User: A tryptophan sits among leucines on the helical face of this target, a pyrophosphorylase from a Chloroflexota bacterium.

The target sequence is: MAGRVLSTPEAVQSAQRLQTILAGSLTNDLRQLQQLGTELSNPNNWDGPIAAKFRGEWPNESKALQQAITNLEQLQKQAQTILQNIMKAGGA

The starting minibinder is: SESSEERAERLKKEFNDVIKNNYDKISENLSDSTIDELAEVYSELADQDLSDVSEELADEYYDQLEKIKDKLIEIFNIVVSFASQ

Co-folded model of the target and the binder:
Amino acid sequence: MAGRVLSTPEAVQSAQRLQTILAGSLTNDLRQLQQLGTELSNPNNWDGPIAAKFRGEWPNESKALQQAITNLEQLQKQAQTILQNIMKAGGA
Amino acid sequence: SESSEERAERLKKEFNDVIKNNYDKISENLSDSTIDELAEVYSELADQDLSDVSEELADEYYDQLEKIKDKLIEIFNIVVSFASQ
Repeated sequence: MAGRVLSTPEAVQSAQRLQTILAGSLTNDLRQLQQLGTELSNPNNWDGPIAAKFRGEWPNESKALQQAITNLEQLQKQAQTILQNIMKAGGA
Repeated sequence: SESSEERAERLKKEFNDVIKNNYDKISENLSDSTIDELAEVYSELADQDLSDVSEELADEYYDQLEKIKDKLIEIFNIVVSFASQ
């Protein structure tokens, strides 16, 4: 009594969509976020008490964003593994 | 112990709850279409019918799907922390 059941062609498409999202839009969004944080940490771009608080936190947030980008690279490999497993199950 | 169907529903619920509870903060920094497509694709992969594959392959499939969930949630948590600045 599973929920929605996918056929092998639909599962391949879903795995490929995952790979596309991970390599494309999600990677681009994370890189843009890291660039934004770098720009916001510059007092010439943004200053005041809230900006100063951000500058204090930015070294840790930047490190976490870099870890997120590293995790995303591992996610791309895992999406490839899932695609391969789906293809083995379907006899592709 | 947990059946494959129970595991799939748990993984979907855990992922969707993080997105639902944090959508406004995640969407401040990630594209809405990226968030929505991730949720859709994850649910489609979790709903994959594995009845015709070996138990070993099915276990590996769900192990990988769980690792994907954990890493995506970690990324979302970082994005939420950023948005809270």

How certain is what we can say about mutating it?

Model: All structures and effects here come from a structural model, so they are likely but unverified. Each round is compared with the template, the best binder so far.

User: Binder E40 forms a salt bridge with target R17. Does E40D weaken or strengthen the grip?

Model: Neither; the predicted grip is essentially unchanged. The shorter aspartate only grazes R17, so this bridge seems dispensable. The template stays.

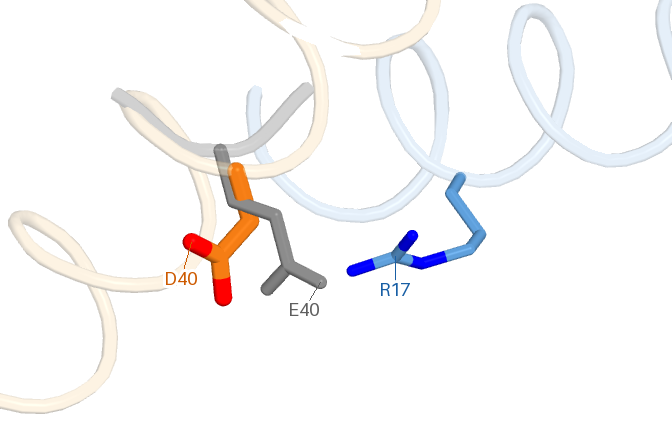
E40D is shown near target R17, with the old side chain gray, the new one orange and target residues blue. The close-ups each come from a single predicted structure, whose polar contacts are dashed; some don't hold up in repeat predictions, and the text doesn't count them.

User: Binder E9 and L65 make no steady target contact. Would E9D/L65E tighten or loosen the hold?

Model: Loosen it greatly, the model suggests, and no reliable pose emerges. Contacts do not explain this, though a charge replacing leucine might disturb the binder's own core.

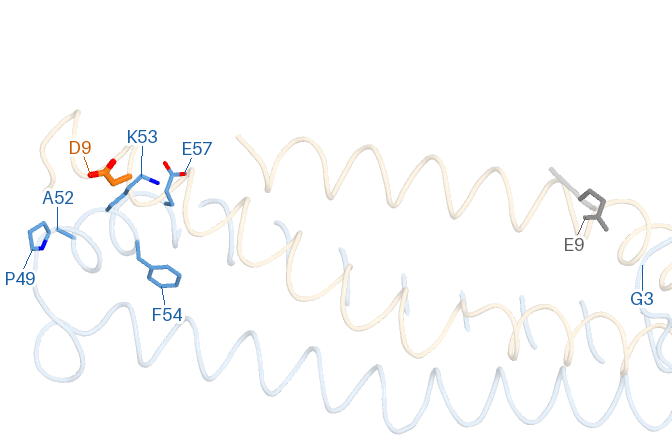
E9D is overlaid on the earlier pose, with target residues including K53, F54 and E57.

User: Binder L30 rests on target L26 and D29, while binder E44 hydrogen-bonds to target S14 and pairs with R17. Would L30H/E44F outcompete the template?

Model: No, it would plausibly lose badly. The model cannot place it with confidence. Lost hydrophobic packing, lost polar bonds or both could be responsible.

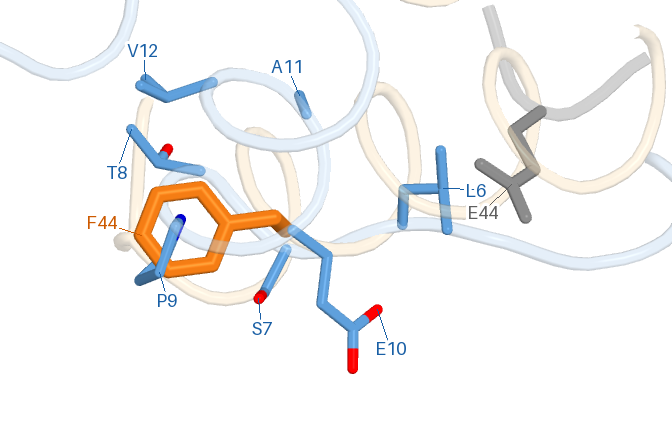
E44F is overlaid on the earlier pose, with target residues L6 to V12.

User: Binder N29 lies against target L33. Does N29Q strengthen or weaken binding?

Model: Neither, as modelled, so the template stays. Glutamine still meets L33, and a slightly longer amide probably offers a leucine nothing new.

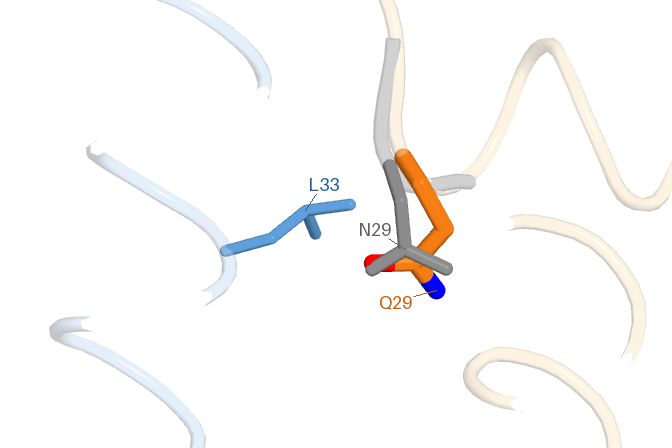
N29Q is shown beside target L33.

User: Binder S81 hydrogen-bonds to target E61. Would S81K make the grip tighter or looser?

Model: Tighter, by prediction, and it becomes the template. Lysine lies along E61 and forms a salt bridge with it, so its reach and positive charge probably suit this acidic spot.

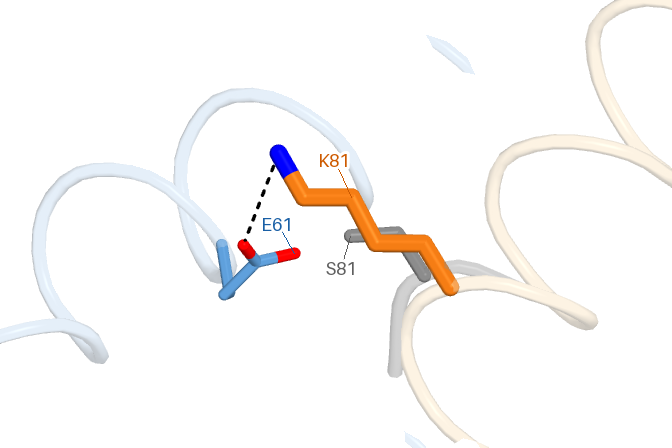
S81K is shown beside target E61.

User: Back at binder L30, which touches target L26 and D29, would L30A beat the template?

Model: No, it is expected to lose heavily. Alanine keeps D29 but misses L26, and binder I68 and I75 lose contact with target L18 and L30, respectively. The leucine's bulk seems to support the wider hydrophobic interface.

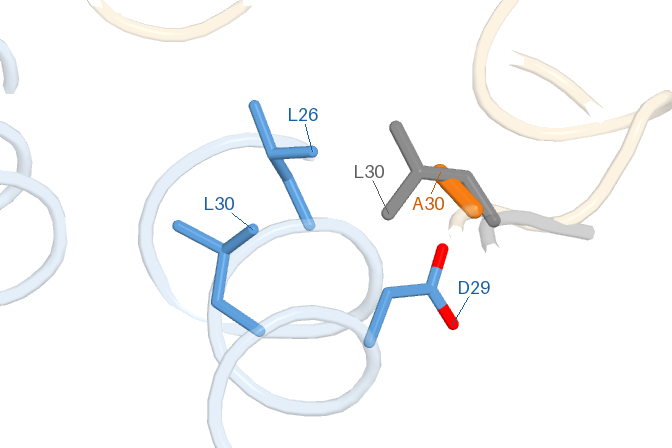
L30A is shown with target L26, D29 and L30.

User: Binder E60 and E74 just brush target N85 and N71, respectively. Does E60L/E74M weaken or strengthen the hold?

Model: It weakens the predicted hold sharply. The binder docks differently, with L60 on target L75 and M74 grazing target E61. Extra hydrophobic surface may encourage a competing arrangement.

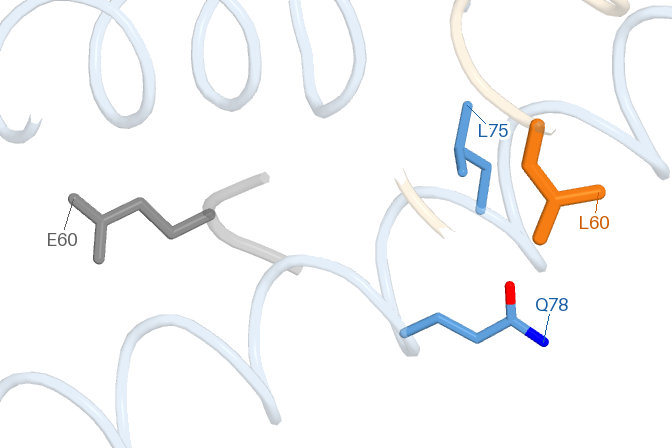
E60L is shown with target L75 and Q78, the old binder overlaid on the new pose.

User: Binder N29 still contacts target L33. Would N29M tighten or loosen things?

Model: Loosen them, in the model. The pose shifts, methionine only skims target I21, and binder S31 loses its backbone bond to target D29. Hydrophobicity alone is apparently not enough here.

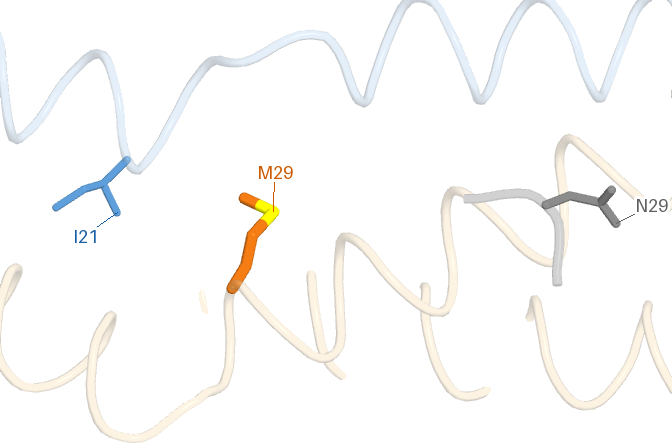
N29M is shown near target I21, the old binder overlaid on the new pose.

User: Binder L45 nestles against target S14, A15 and L18. Would L45Y outcompete the template?

Model: No, plausibly it would lose. The binder adopts another pose, with tyrosine on target I86. The ring is probably too large for the original space.

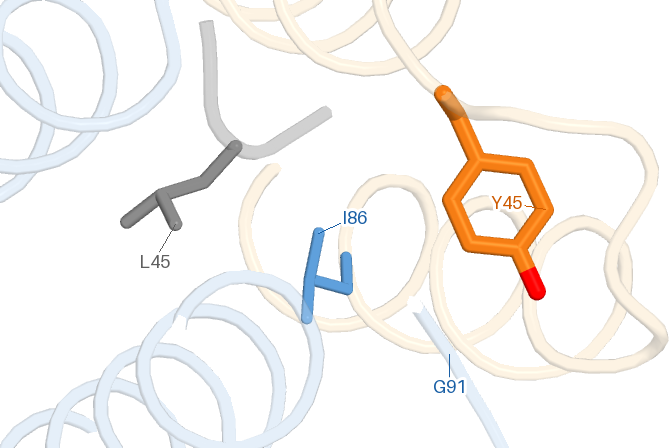
L45Y is shown with target I86 and G91, the old binder overlaid on the new pose.

User: Binder N29 meets target L33, and binder I78 covers target A64, L65 and A68. Does N29Y/I78A strengthen or weaken the grip?

Model: It strengthens the computed grip, and both mutations enter the template. Tyrosine spans target L33 and L36, alanine keeps A64, and binder V79 now reaches L33. A flat ring may cover these leucines better than an amide or methionine, while alanine may allow a closer approach. Their contributions cannot be separated.

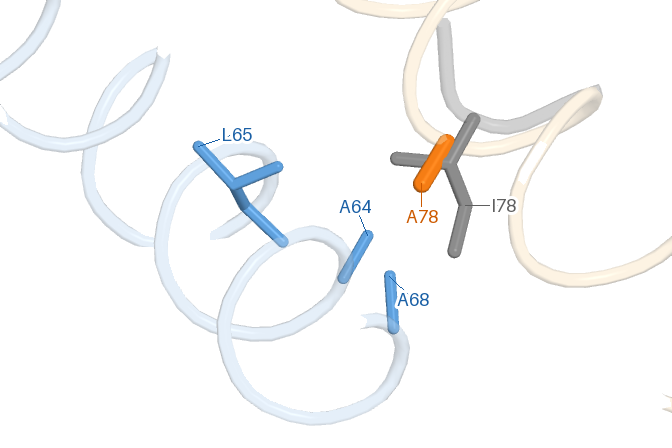
I78A is shown with target A64, L65 and A68.

User: Binder E37 touches target I21. Binder F82 sits among target L33, L36, G37, F54 and W58, its backbone bonded to E61. Would E37A/F82L tighten or loosen binding?

Model: Loosen it considerably, the prediction says. Alanine retains I21, but leucine contacts only target L33, W58 and E61. An underfilled aromatic pocket is a likely cause, though E37A may contribute.

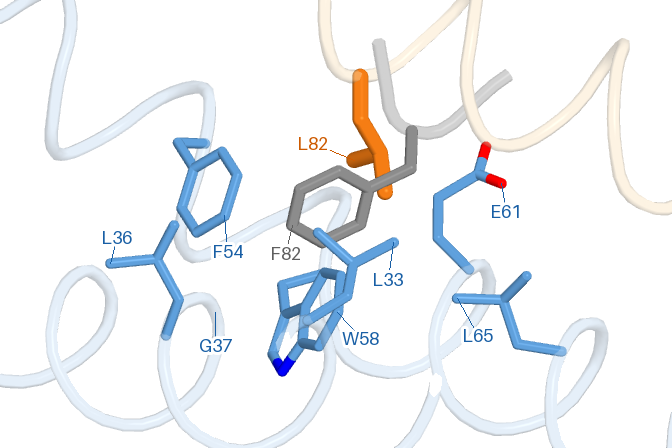
F82L is shown with target residues including L33, L36, F54 and W58.

User: Binder K71 hydrogen-bonds to target Q74 and leans on L75 and Q78. Would K71Q win against the template?

Model: Yes, plausibly, and it is carried forward. The pose shifts, and glutamine hydrogen-bonds to target N71 while settling against A68 and L72. Binder V53 also reaches target I86. A shorter, neutral side chain may fit this partly hydrophobic stretch better.

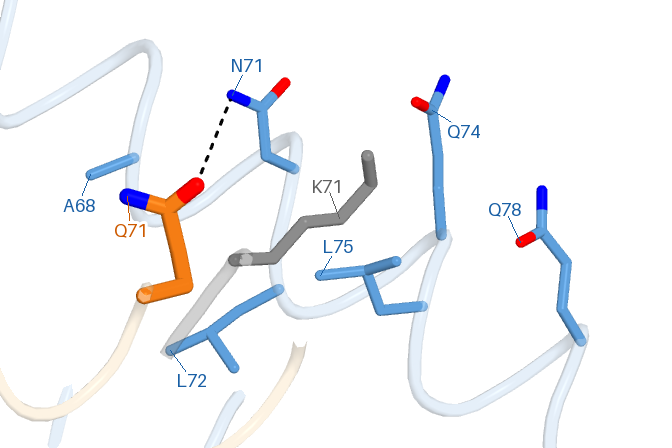
K71Q is shown with target residues including A68, N71, L72 and Q74.

User: Binder L30 now lies on target L26 and L30. Does L30I weaken or strengthen the hold?

Model: It weakens the modelled hold greatly. The binding pose changes, and isoleucine hardly reaches L26. Since it matches leucine in size but branches nearer the backbone, shape appears to matter as well as bulk.

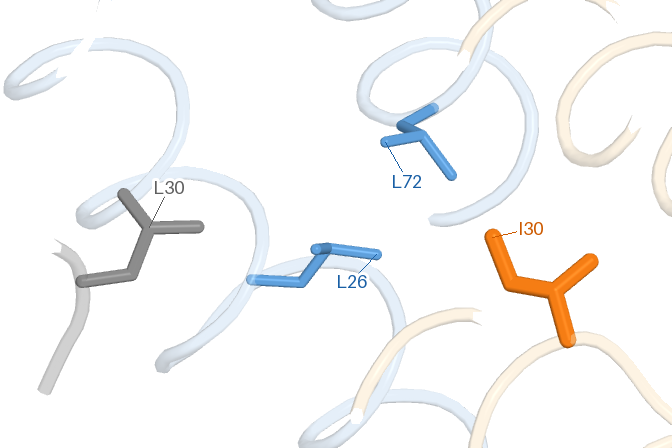
L30I is shown with target L26 and L72, the old binder overlaid on the new pose.

User: Binder Q48 hydrogen-bonds to target T8 and touches A11. Binder Q64 bonds to target Q78 and the L75 backbone, and contacts A79 and I82. Would Q48V/Q64V tighten or loosen the grip?

Model: Tighten it, as predicted, giving a new template. V48 keeps target A11, and V64 fits against target L75, Q78 and A79. Compact nonpolar packing may outweigh the lost hydrogen bonds, though neither valine can be credited alone.

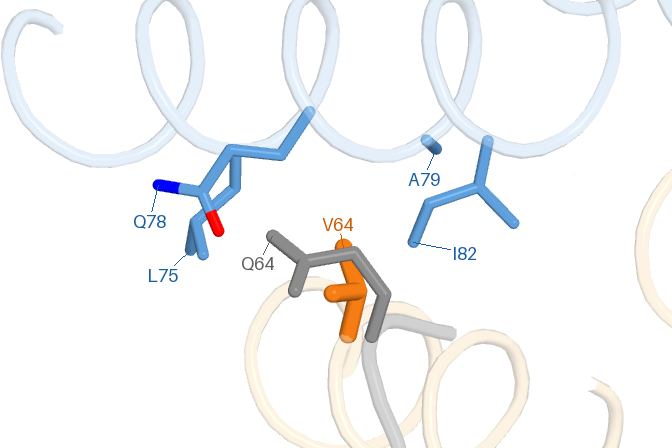
Q64V is shown with target L75, Q78, A79 and I82.

User: Binder S31 and T34 both hydrogen-bond to target D29, and T34 also bonds to S25 and touches L26. Would S31Y/T34V outcompete the template?

Model: Plausibly not; they look evenly matched, so the template stays. Y31 keeps the backbone bond and rests on D29, while V34 meets S25 and L26. Packing seems to compensate for the missing side-chain bonds.

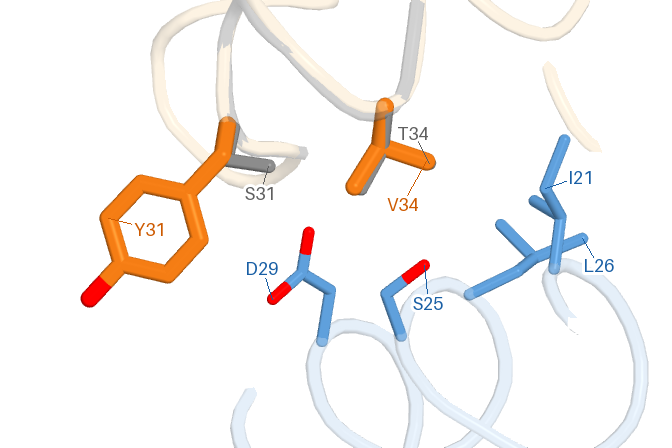
S31Y/T34V is shown with target I21, S25, L26 and D29.

User: Binder Q71 bonds to target N71, and both it and binder L72 touch target L72. Does Q71R/L72H strengthen or weaken binding?

Model: Predicted binding is much weaker. The pose shifts, arginine keeps target L72 without the N71 bond, and histidine lands on target L22. Binder Y29 also leaves its leucines. A long charged chain, a polar ring or both may suit this patch poorly.

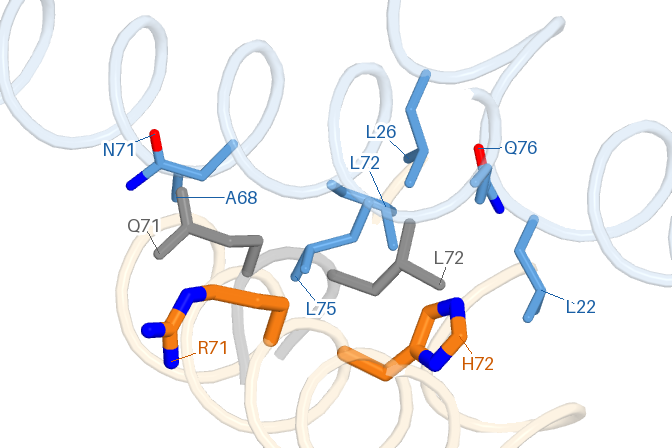
Q71R/L72H is shown with target residues including L22, N71 and L72.

User: Binder L45 touches target S14 and A15, and binder F82 fills the pocket of target L33, L36, G37, L40, F54 and W58. Would L45T/F82L tighten or loosen the hold?

Model: Loosen it, according to the model. Threonine bonds to S14 and keeps A15, but binder E44 loses its own S14 bond. L82 gives up L36, G37 and L40. Both variants containing F82L fare worse, which suggests the ring matters without isolating its effect.

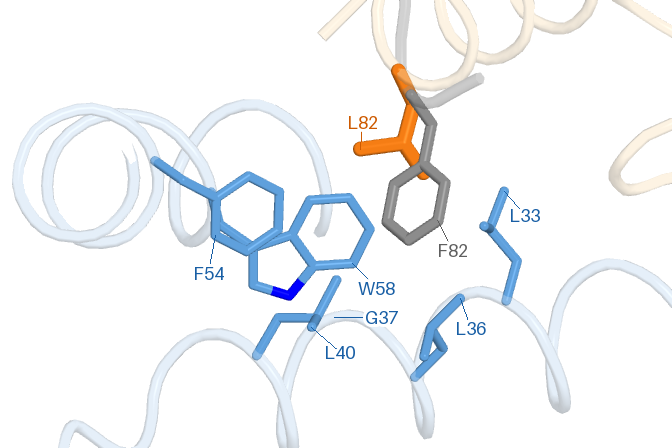
F82L is shown with target L33, L36, G37, L40, F54 and W58.

User: Which design is best overall, and what does this target want?

Model: The best carries N29Y/Q48V/Q64V/K71Q/I78A/S81K. It is predicted to bind far better than the start, with a confidently modelled interface.

Its sequence is: SESSEERAERLKKEFNDVIKNNYDKISEYLSDSTIDELAEVYSELADVDLSDVSEELADEYYDVLEKIKDQLIEIFNAVVKFASQ

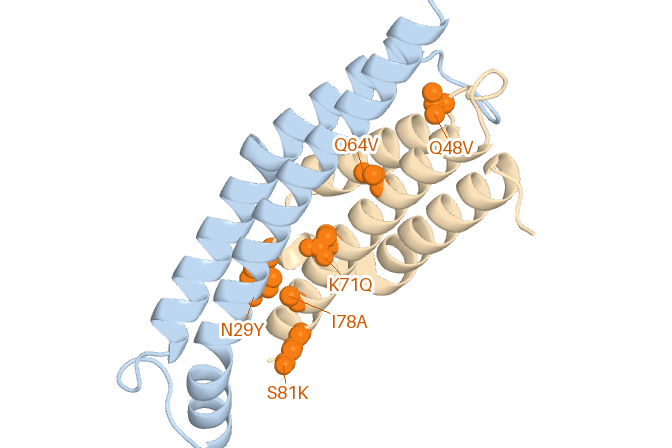
The final complex is shown with the target pale blue, the binder pale orange and the changed side chains as orange spheres.

The predictions favor a well-fitted hydrophobic interface: binder L30 against target L26 and L30, binder F82 beside target F54 and W58, and binder L45 against target S14 and A15. Binder I68, L72 and I75 extend that packing. Tyrosine at binder position 29 with alanine at 78 is favored as a pair, as are valines at 48 and 64.

Among polar contacts, the model favors binder K81 facing target E57 and E61, and binder Q71 facing target N71. Binder E44 retains its bonds to target S14 and R17, while binder positions 31, 34 and 40 tolerate the changes tried.

The predictions argue against shrinking or reshaping binder L30, tyrosine at 45 and methionine at 29. On the less certain evidence of paired mutations, they also discourage shrinking binder F82, making binder L65 or L72 polar, and making binder E60 and E74 hydrophobic.